# A nanobody against a phage integrase SAM-like domain

How can a binder cover exposed hydrophobic side chains when charged ones lie all around them? That was the problem posed by this site on a phage integrase SAM-like domain-containing protein from Paenibacillus. Burying leucine and phenylalanine is generally favorable, but taking water away from nearby carboxylates is costly unless they receive new partners.

The target sequence: MSMIKEFEDWLIGNDNKILGRKLSKSSAYKYSRAINTISQDMIKEGLFEKSFYTNTSLQEIEKDILFIKNNKFFISKNQTGHNMYSVALDHFISFLQERD

The starting nanobody: QVQLVESGGGLVQAGGSLRLSCAASGITDFIGIMAWYRQDPGKQRALVARIDYRGSTKYDDSVKGRFTISRDNAKNTVHLQMNSLKPEDTAVYYCNAARGLSGEDYWGQGTQVTVSS

Computed backbone of the complex, before any changes:
């Protein structure tokens, strides 16, 4: 099972013990795809070789998220997207922490 | 307004060392990649060294083991320590900063490095 499918299932299923609730299928789809969108932005700029879903460690992702959340172009994109991207990143960290 | 200001260039004998510095001003968020390029007469600018926000570095093969790139994220400053200099290292060295998550990148005016035999 691909990590994007695992994350989507985690968002809607009972396996999401950190969140304490499940999300709608629509929200889970939105957040799982937001992680891929951020990955593609990072690849386009030469900062990633592969998406978050292909090559992620908890140590590296914390550095990546710190950079992303403090980047002014991300902040603007996130505001326009009503925090969809920052919420997706927060859920993704929780998912990775529960997997480990 | 973003400005990159290089310093530390000059004339040095072969086998010597120089330390280039570049300070970015007018930018307060993170810079994704800082880099040094050099331009030989009649050629295009070529990457010498780059360092990303994680501290991960890449070097041109011709300078590996002799040059070290470092950055100070708090000051938005990048340095290039150049040891064991050769006449072939003679070039104008340019500082480059790519903000990341956009196509924005910025260039300094360049600093001349001349290595005499």
């Amino acid at each position: 099972m691909s990590m994007i499918k695992e994350f989507e299932d985690w968002l809607i299923g009972n396996d999401n013990k950190i969140l304490g609730r499940k999300l709608s299928k629509s929200s889970a789809y939105k957040y799982s795809r937001a992680i891929n969108t951020i990955s593609q932005d990072m690849i386009k700029e030469g900062l990633f070789e592969k998406s978050f879903y292909t090559n992620t460690s908890l140590q590296e992702i914390e550095k990546d998220i710190l950079f992303i959340k403090n980047n002014k172009f991300f902040i603007s994109k996130n505001q326009t997207g009503h925090n969809m991207y920052s919420v997706a990143l927060d859920h993704f960290i929780s998912f990775l922490q529960e997997r480990d | 307004q973003v400005q990159l200001v290089e310093s530390g260039g000059g004339l040095v004998q072969a086998g010597g060392s120089l330390r280039l510095s570049c300070a970015a001003s007018g930018i307060t968020d993170f810079i994704g990649i800082m880099a040094w390029y050099r331009q030989d007469p009649g050629k295009q600018r070529a990457l010498v060294a780059r360092i990303d926000y994680r501290g991960s570095t890449k070097y041109d093969d011709s300078v590996k083991g002799r040059f070290t790139i470092s950055r100070d994220n708090a000051k938005n400053t990048v340095h290039l320590q150049m040891n064991s200099l050769k006449p072939e290292d003679t070039a104008v060295y340019y500082c480059n900063a790519a903000r990341g998550l956009s196509g924005e990148d910025y260039w300094g005016q360049g600093t001349q490095v001349t290595v005499s035999s």

All structures and outcomes were computed, and no affinity was measured. Numbering ran sequentially along each chain, without an antibody scheme. In each round, a script made substitutions in the binder's best design so far, the incumbent, and the variant was compared with it.

## The loops around target Phe67

Round 1 introduced p.Leu101Ile/p.Ser102Tyr, and the model judged the variant much less likely to bind. In CDR3, Leu101 had rested against target Asp41, Met42, Phe67, Ile68 and Asn71, and Ser102 against target Phe73. The variant could not be placed reliably, so it had no new contacts to interpret. Branching near the backbone or the added ring may have spoiled the fit.

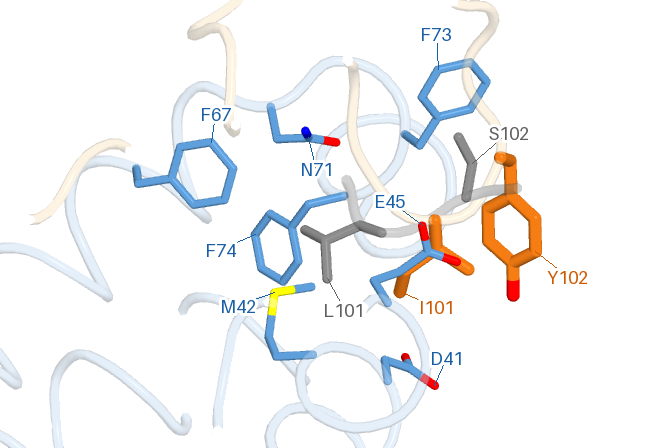
The p.Leu101Ile/p.Ser102Tyr substitutions near target Met42, Phe67 and Phe73, with old side chains gray, new ones orange and target residues blue. Here and below, any dashes link polar atoms that lie close in one sampled model; some don't hold up in repeat predictions, and the text doesn't count them.

Round 2, p.Tyr53Phe/p.Gly100Asp/p.Gly103Asn, also made binding much less likely by the model. Tyr53 in CDR2 had covered target Met42, Leu47 and Phe67 while hydrogen-bonding to Asp64, and phenylalanine lacks its hydroxyl. Gly100 had made a backbone hydrogen bond to target Asn71, and Gly103 had grazed target Glu45. No dependable pose emerged, and losing glycine flexibility could have mattered as much as losing the hydroxyl.

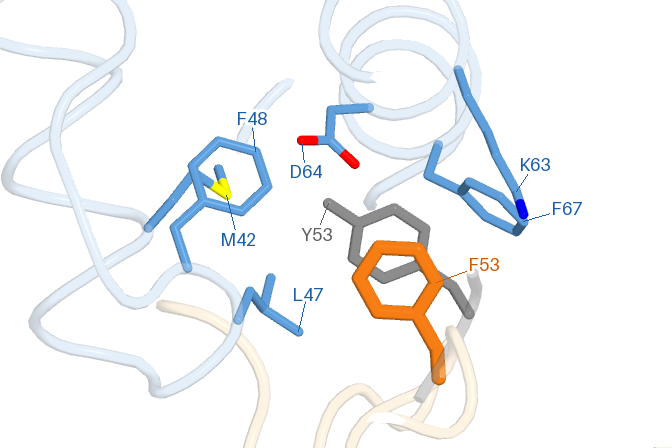
The p.Tyr53Phe substitution among target Met42, Leu47, Asp64 and Phe67.

With p.Phe30Pro/p.Ser56Asp in round 3, the model found binding more likely, and this became the incumbent. In CDR1, Phe30 had touched target Leu66 and Phe67; proline lay against Phe67 and Asn70, and perhaps stiffened the loop usefully. Ser56 had lacked a steady partner, whereas Asp56 sat near the similarly charged target Glu60. The binder's Gly100 also lost its hydrogen bond, so the contacts did not readily explain the gain.

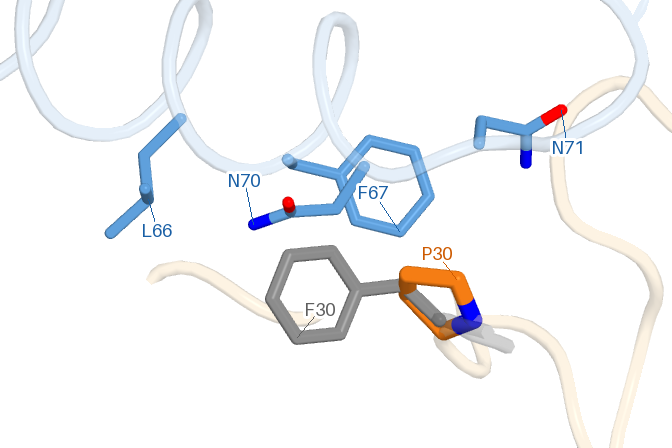
The p.Phe30Pro substitution beside target Leu66, Phe67 and Asn70.

Round 4 tested p.Tyr53Thr/p.Leu101Phe, which was predicted to be far less likely to bind. Threonine could hardly span the patch that Tyr53 covered, while phenylalanine added bulk where Leu101 now met target Asp41, Met42, Glu45, Asn71 and Phe73. Either might explain why the placement became uncertain.

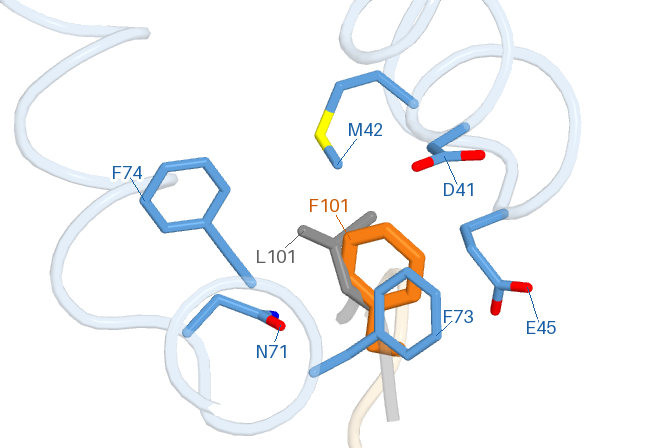
The p.Leu101Phe substitution near target Met42, Glu45 and Phe73.

## CDR1, CDR2 and the acidic border

In round 5, p.Arg50Ile/p.Tyr53Phe/p.Lys58Glu sharply lowered the modelled likelihood of binding. Arg50 had only skimmed target Gly46, but Lys58 had formed a salt bridge with target Glu49. Reversing that charge plausibly brought repulsion, although the hydroxyl at binder position 53 was removed too. No trustworthy complex resulted.

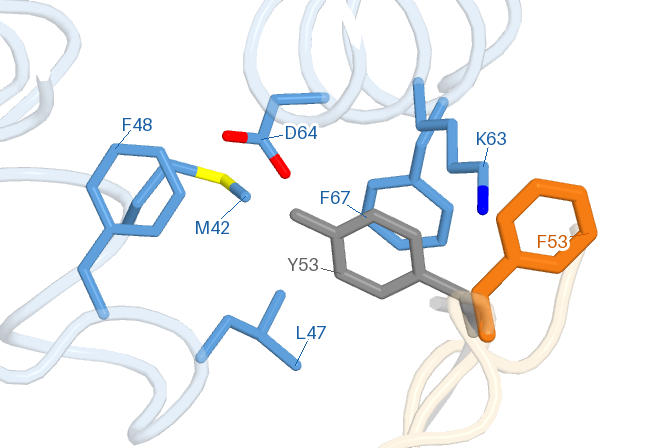
The p.Tyr53Phe variant laid onto the earlier pose, near target Leu47, Asp64 and Phe67.

Round 6 combined p.Pro30Phe/p.Lys58Glu, again much less likely to bind according to the model. It gave up the proline against target Phe67 and Asn70 and the lysine paired with target Glu49, and its orientation was unresolved. Phe30 had been compatible with the starting interface, which cast suspicion on the repeated charge reversal without isolating it.

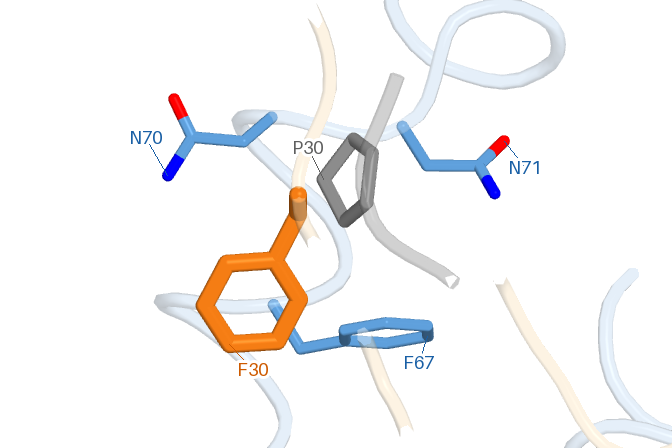
The p.Pro30Phe substitution beside target Phe67, Asn70 and Asn71.

Round 7 brought p.Ile31Leu/p.Asp56Tyr, and binding became far less likely in the prediction. Ile31 had only brushed target Phe67, and removing Asp56 should have relieved repulsion from target Glu60. Those contacts did not explain why the model could no longer position the binder.

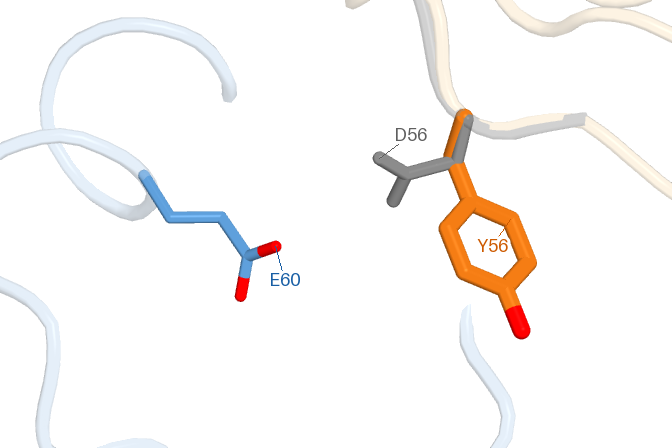
The p.Asp56Tyr variant laid onto the earlier pose, beside target Glu60.

The model rated round 8, p.Asp29Gly/p.Gly32Asp/p.Arg54Trp, much less likely to bind. Asp29 had hydrogen-bonded to the backbone of target Lys72, Gly32 had lain just within reach of target Leu47 and Phe67, and Arg54 had formed a salt bridge with target Asp64. The variant, which had no reliable placement, removed those polar partners and put a charge near hydrophobic surface, all plausible costs.

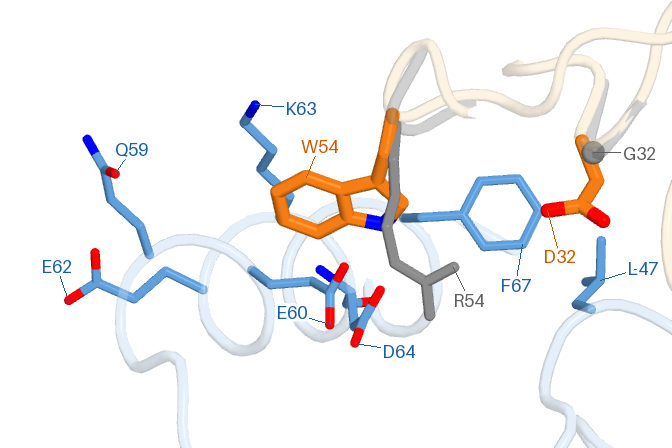
The p.Gly32Asp/p.Arg54Trp substitutions laid onto the earlier pose, near target Leu47, Glu60, Asp64 and Phe67.

Round 9, p.Pro30Thr/p.Asp52Leu/p.Arg54Lys/p.Arg99Asn, produced a new incumbent, more likely to bind by the model. The pose shifted. Thr30 met target Leu47 and Phe67, and Lys54 formed salt bridges with both target Glu60 and Asp64, where arginine had bridged only to Asp64. Leu52 lightly touched target Gly46 and Glu49, and Asn99 rested on target Glu45; neither predecessor had a steady contact.

Elsewhere, binder Tyr53 lost target Met42 and its hydrogen bond to Asp64, but its backbone bonded to that of target Gly46. The backbones of binder Thr28 and Asp56 gained hydrogen bonds to target Lys72 and Glu49, respectively. Better charge matching may have helped, but no single substitution could be credited.

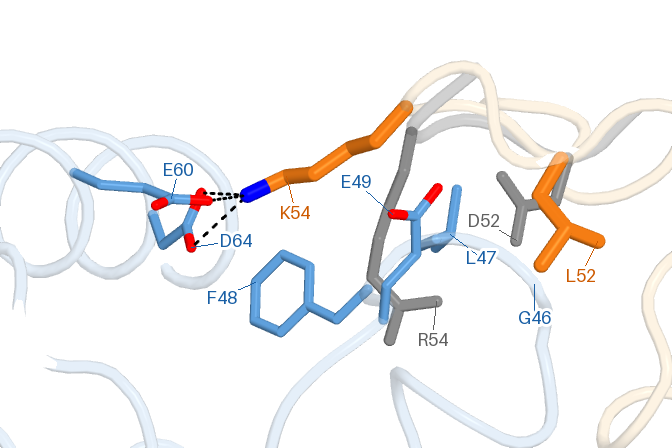
The p.Asp52Leu/p.Arg54Lys substitutions near target Gly46, Glu49, Glu60 and Asp64, with the old binder laid onto the new pose.

## Around target Glu45 and the adjoining loop

Round 10 tried p.Thr28Tyr/p.Ile31Leu/p.Gly100Leu, leaving the binder far less likely to bind in the model's view. Thr28 had bonded to target Lys72, and Ile31 had grazed target Leu47. The backbone of Gly100 had hydrogen-bonded to target Lys44 and Glu45, a close approach that leucine might have disturbed. With no credible pose, that remained conjecture.

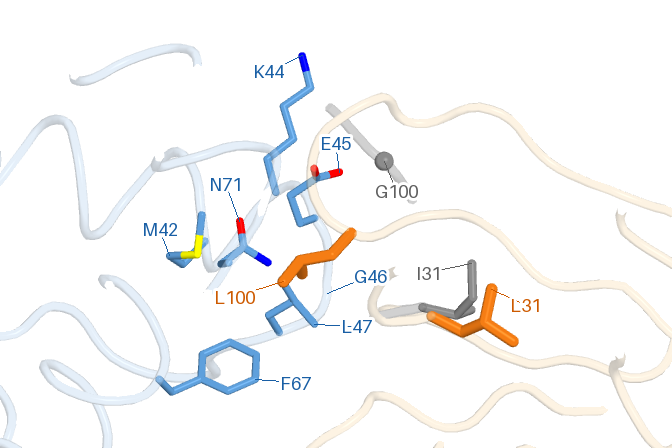
The p.Ile31Leu/p.Gly100Leu substitutions laid onto the earlier pose, near target Lys44, Glu45 and Leu47.

For p.Lys54Arg/p.Gly100Arg in round 11, the predicted chance of binding fell steeply. Arginine kept the charge that had paired Lys54 with target Glu60 and Asp64 but changed its geometry, and the other arginine replaced the glycine beside target Lys44 and Glu45. The complex was left undefined. Because Arg54 had served in earlier incumbents, any penalty from it probably depended on context.

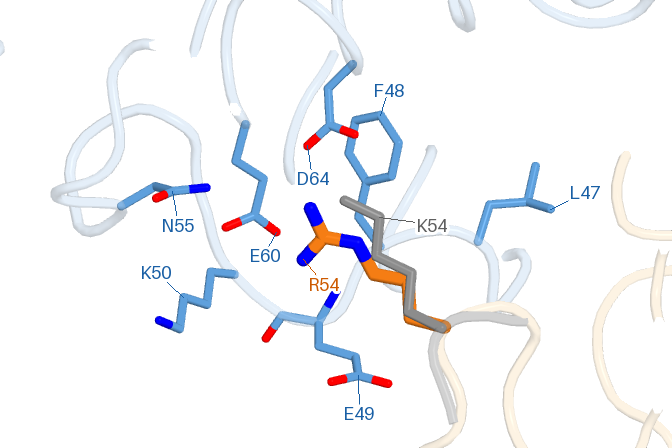
The p.Lys54Arg variant laid onto the earlier pose, near target Glu49, Glu60 and Asp64.

Round 12 introduced p.Thr28Ser/p.Ile33Phe/p.Gly100Pro, which the model considered more likely to bind, so it took over as incumbent. Phe33 lay against target Glu45 and Gly46, which isoleucine had scarcely reached; a glycine leaves room for a ring to approach the backbone. Pro100 traded the glycine's hydrogen bonds for packing on target Glu45, and the backbone bond from binder position 28 moved from target Lys72 to Asn70.

Binder Ser102 also gained a hydrogen bond to the backbone of target Phe73, and binder Glu104 a salt bridge with target Lys72, while binder Lys54 left target Phe48. Proline may have held CDR3 in a helpful shape.

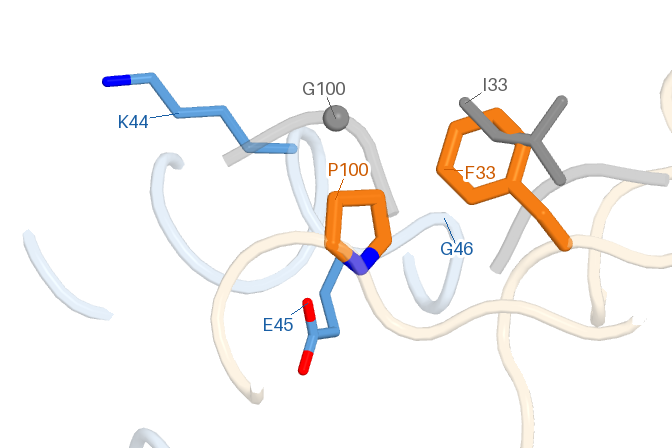
The p.Ile33Phe/p.Gly100Pro substitutions beside target Lys44, Glu45 and Gly46.

Round 13, p.Asp56Glu/p.Asn99Val/p.Leu101Phe/p.Tyr106Ile, was much less likely to bind by the model. Leu101 had touched target Asp41, Lys44, Glu45 and Phe73; phenylalanine instead packed against Met42, Ile68, Asn71, Phe73 and Phe74. Position 99 moved from target Glu45 to Phe73, and position 106 lost a faint contact with target Lys72. Glu56 stayed near the like charge of target Glu49 but lost its backbone bond there. Binder Ser28 and Ser102 lost backbone bonds too, although Asp29 and Phe33 gained hydrogen bonds. The added hydrophobic contact apparently did not compensate for the rearrangement.

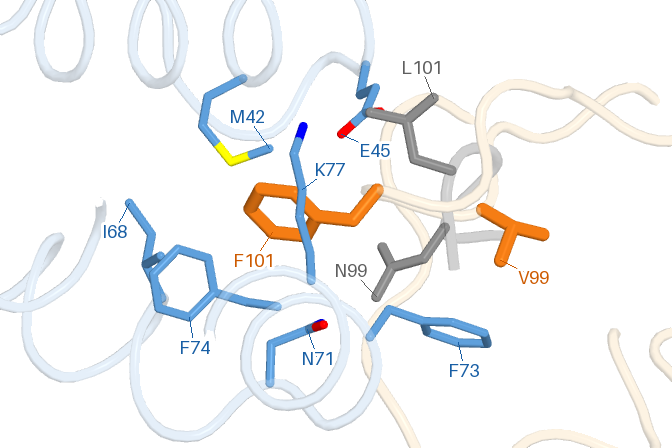
The p.Asn99Val/p.Leu101Phe substitutions near target Met42, Glu45, Phe73 and Phe74.

In round 14 came p.Asp56Ile/p.Leu101Tyr, with a far lower modelled likelihood of binding. Asp56 had rested on target Glu49 and bonded to it through its backbone, while Leu101 had fitted between target Glu45 and Phe73. No convincing pose remained. Tyrosine may have been too bulky, although the similarly sized isoleucine had also accompanied a loss at position 101, suggesting that shape mattered.

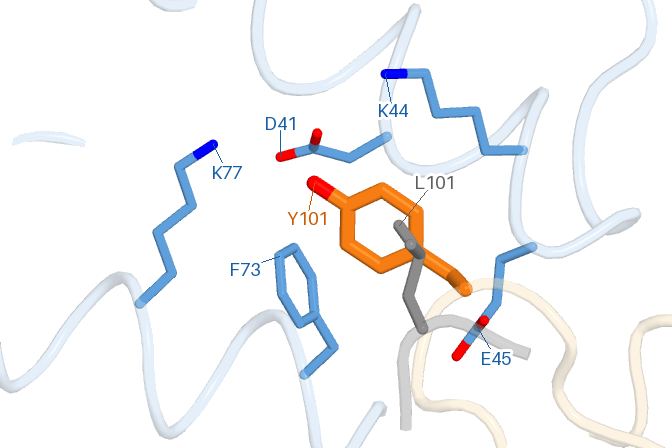
The p.Leu101Tyr variant laid onto the earlier pose, near target Asp41, Lys44, Glu45 and Phe73.

Round 15 made p.Phe33Ile/p.Pro100Arg, and the model found binding less likely. Ile33 only skimmed the target Glu45 and Gly46 surface that the ring had covered. Arg100 replaced proline's packing with a backbone hydrogen bond to target Glu45, but formed no salt bridge. Despite gains at binder Asp29 and Lys54, the Ser28 bond to target Asn70 and the Ser102 bond to target Phe73 disappeared. This supported the value of Phe33 and Pro100 together, without separating them.

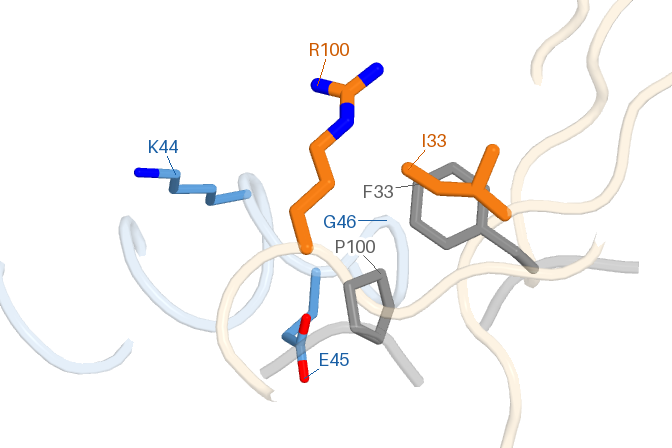
The p.Phe33Ile/p.Pro100Arg substitutions beside target Lys44, Glu45 and Gly46.

Round 16 paired p.Thr30Pro/p.Pro100Arg, and the prediction was that it was much less likely to bind. Thr30 had lain on target Leu47 and Phe67, and Pro100 on target Glu45. Arg100 had allowed a defined pose in the previous round, but this variant had none. Proline at position 30, once part of an improvement, perhaps did not suit the shifted interface.

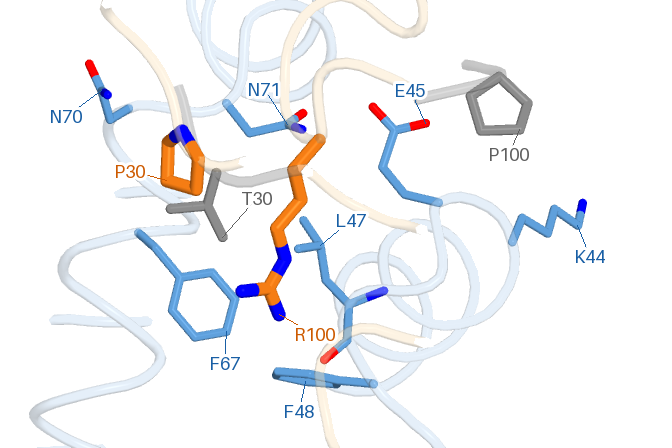
The p.Thr30Pro/p.Pro100Arg substitutions laid onto the earlier pose, near target Glu45, Leu47 and Phe67.

Round 17 applied p.Gly32Ile/p.Phe33Arg/p.Leu52Glu/p.Lys54Arg, making binding far less likely by the model. Gly32 and Phe33 had faced target Glu45 and Gly46, Leu52 had grazed target Glu49, and Lys54 had bridged target Glu60 and Asp64. Crowding, loss of the ring or repulsion from target Glu49 could each have contributed, but the pose was too uncertain to tell.

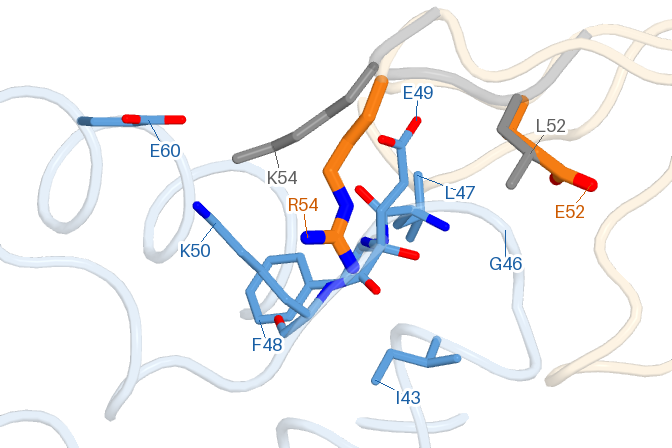
The p.Leu52Glu/p.Lys54Arg substitutions laid onto the earlier pose, near target Gly46, Glu49 and Glu60.

## The whole interface

The round 12 design was the overall best, carrying forward the changes of rounds 3, 9 and 12. It had a confidently predicted interface and, by the model, was far more likely to bind than the starting nanobody.

Its sequence: QVQLVESGGGLVQAGGSLRLSCAASGISDTIGFMAWYRQDPGKQRALVARILYKGDTKYDDSVKGRFTISRDNAKNTVHLQMNSLKPEDTAVYYCNAANPLSGEDYWGQGTQVTVSS

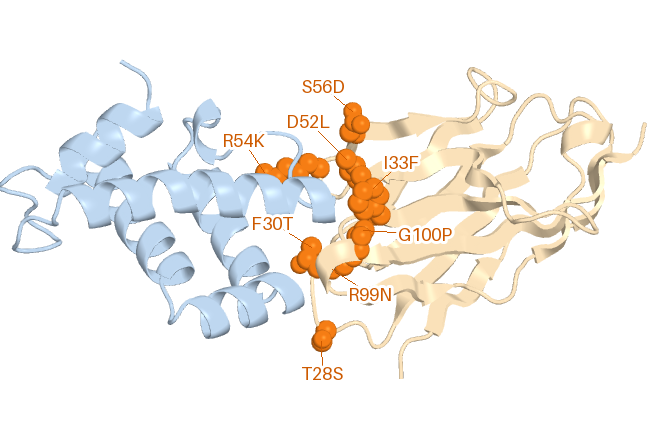
The whole final complex, with the target pale blue, the binder pale orange and side chains that differ from the start as orange spheres.

The predictions favored covering target Leu47 and Phe67 with the binder's Tyr53 ring and compact Thr30, and laying an aromatic Phe33 over target Glu45 and Gly46. In CDR3, they favored Asn99, a rigid Pro100 and an aliphatic Leu101 around target Glu45, with the small, polar Ser102 hydrogen-bonding to it. At the edges, they favored complementary charge: binder Lys54 for target Glu60 and Asp64, and binder Glu104 for target Lys72. Backbone bonds from binder Ser28 to target Asn70, and from binder Gly55 and Asp56 to target Glu49, completed the interface.

The predictions disfavored variants that replaced binder Tyr53 or Leu101, enlarged Gly32, put a long side chain at position 100, or added glutamate facing target Glu49. Because every round combined substitutions, these preferences applied to combinations, and none was established for a residue alone.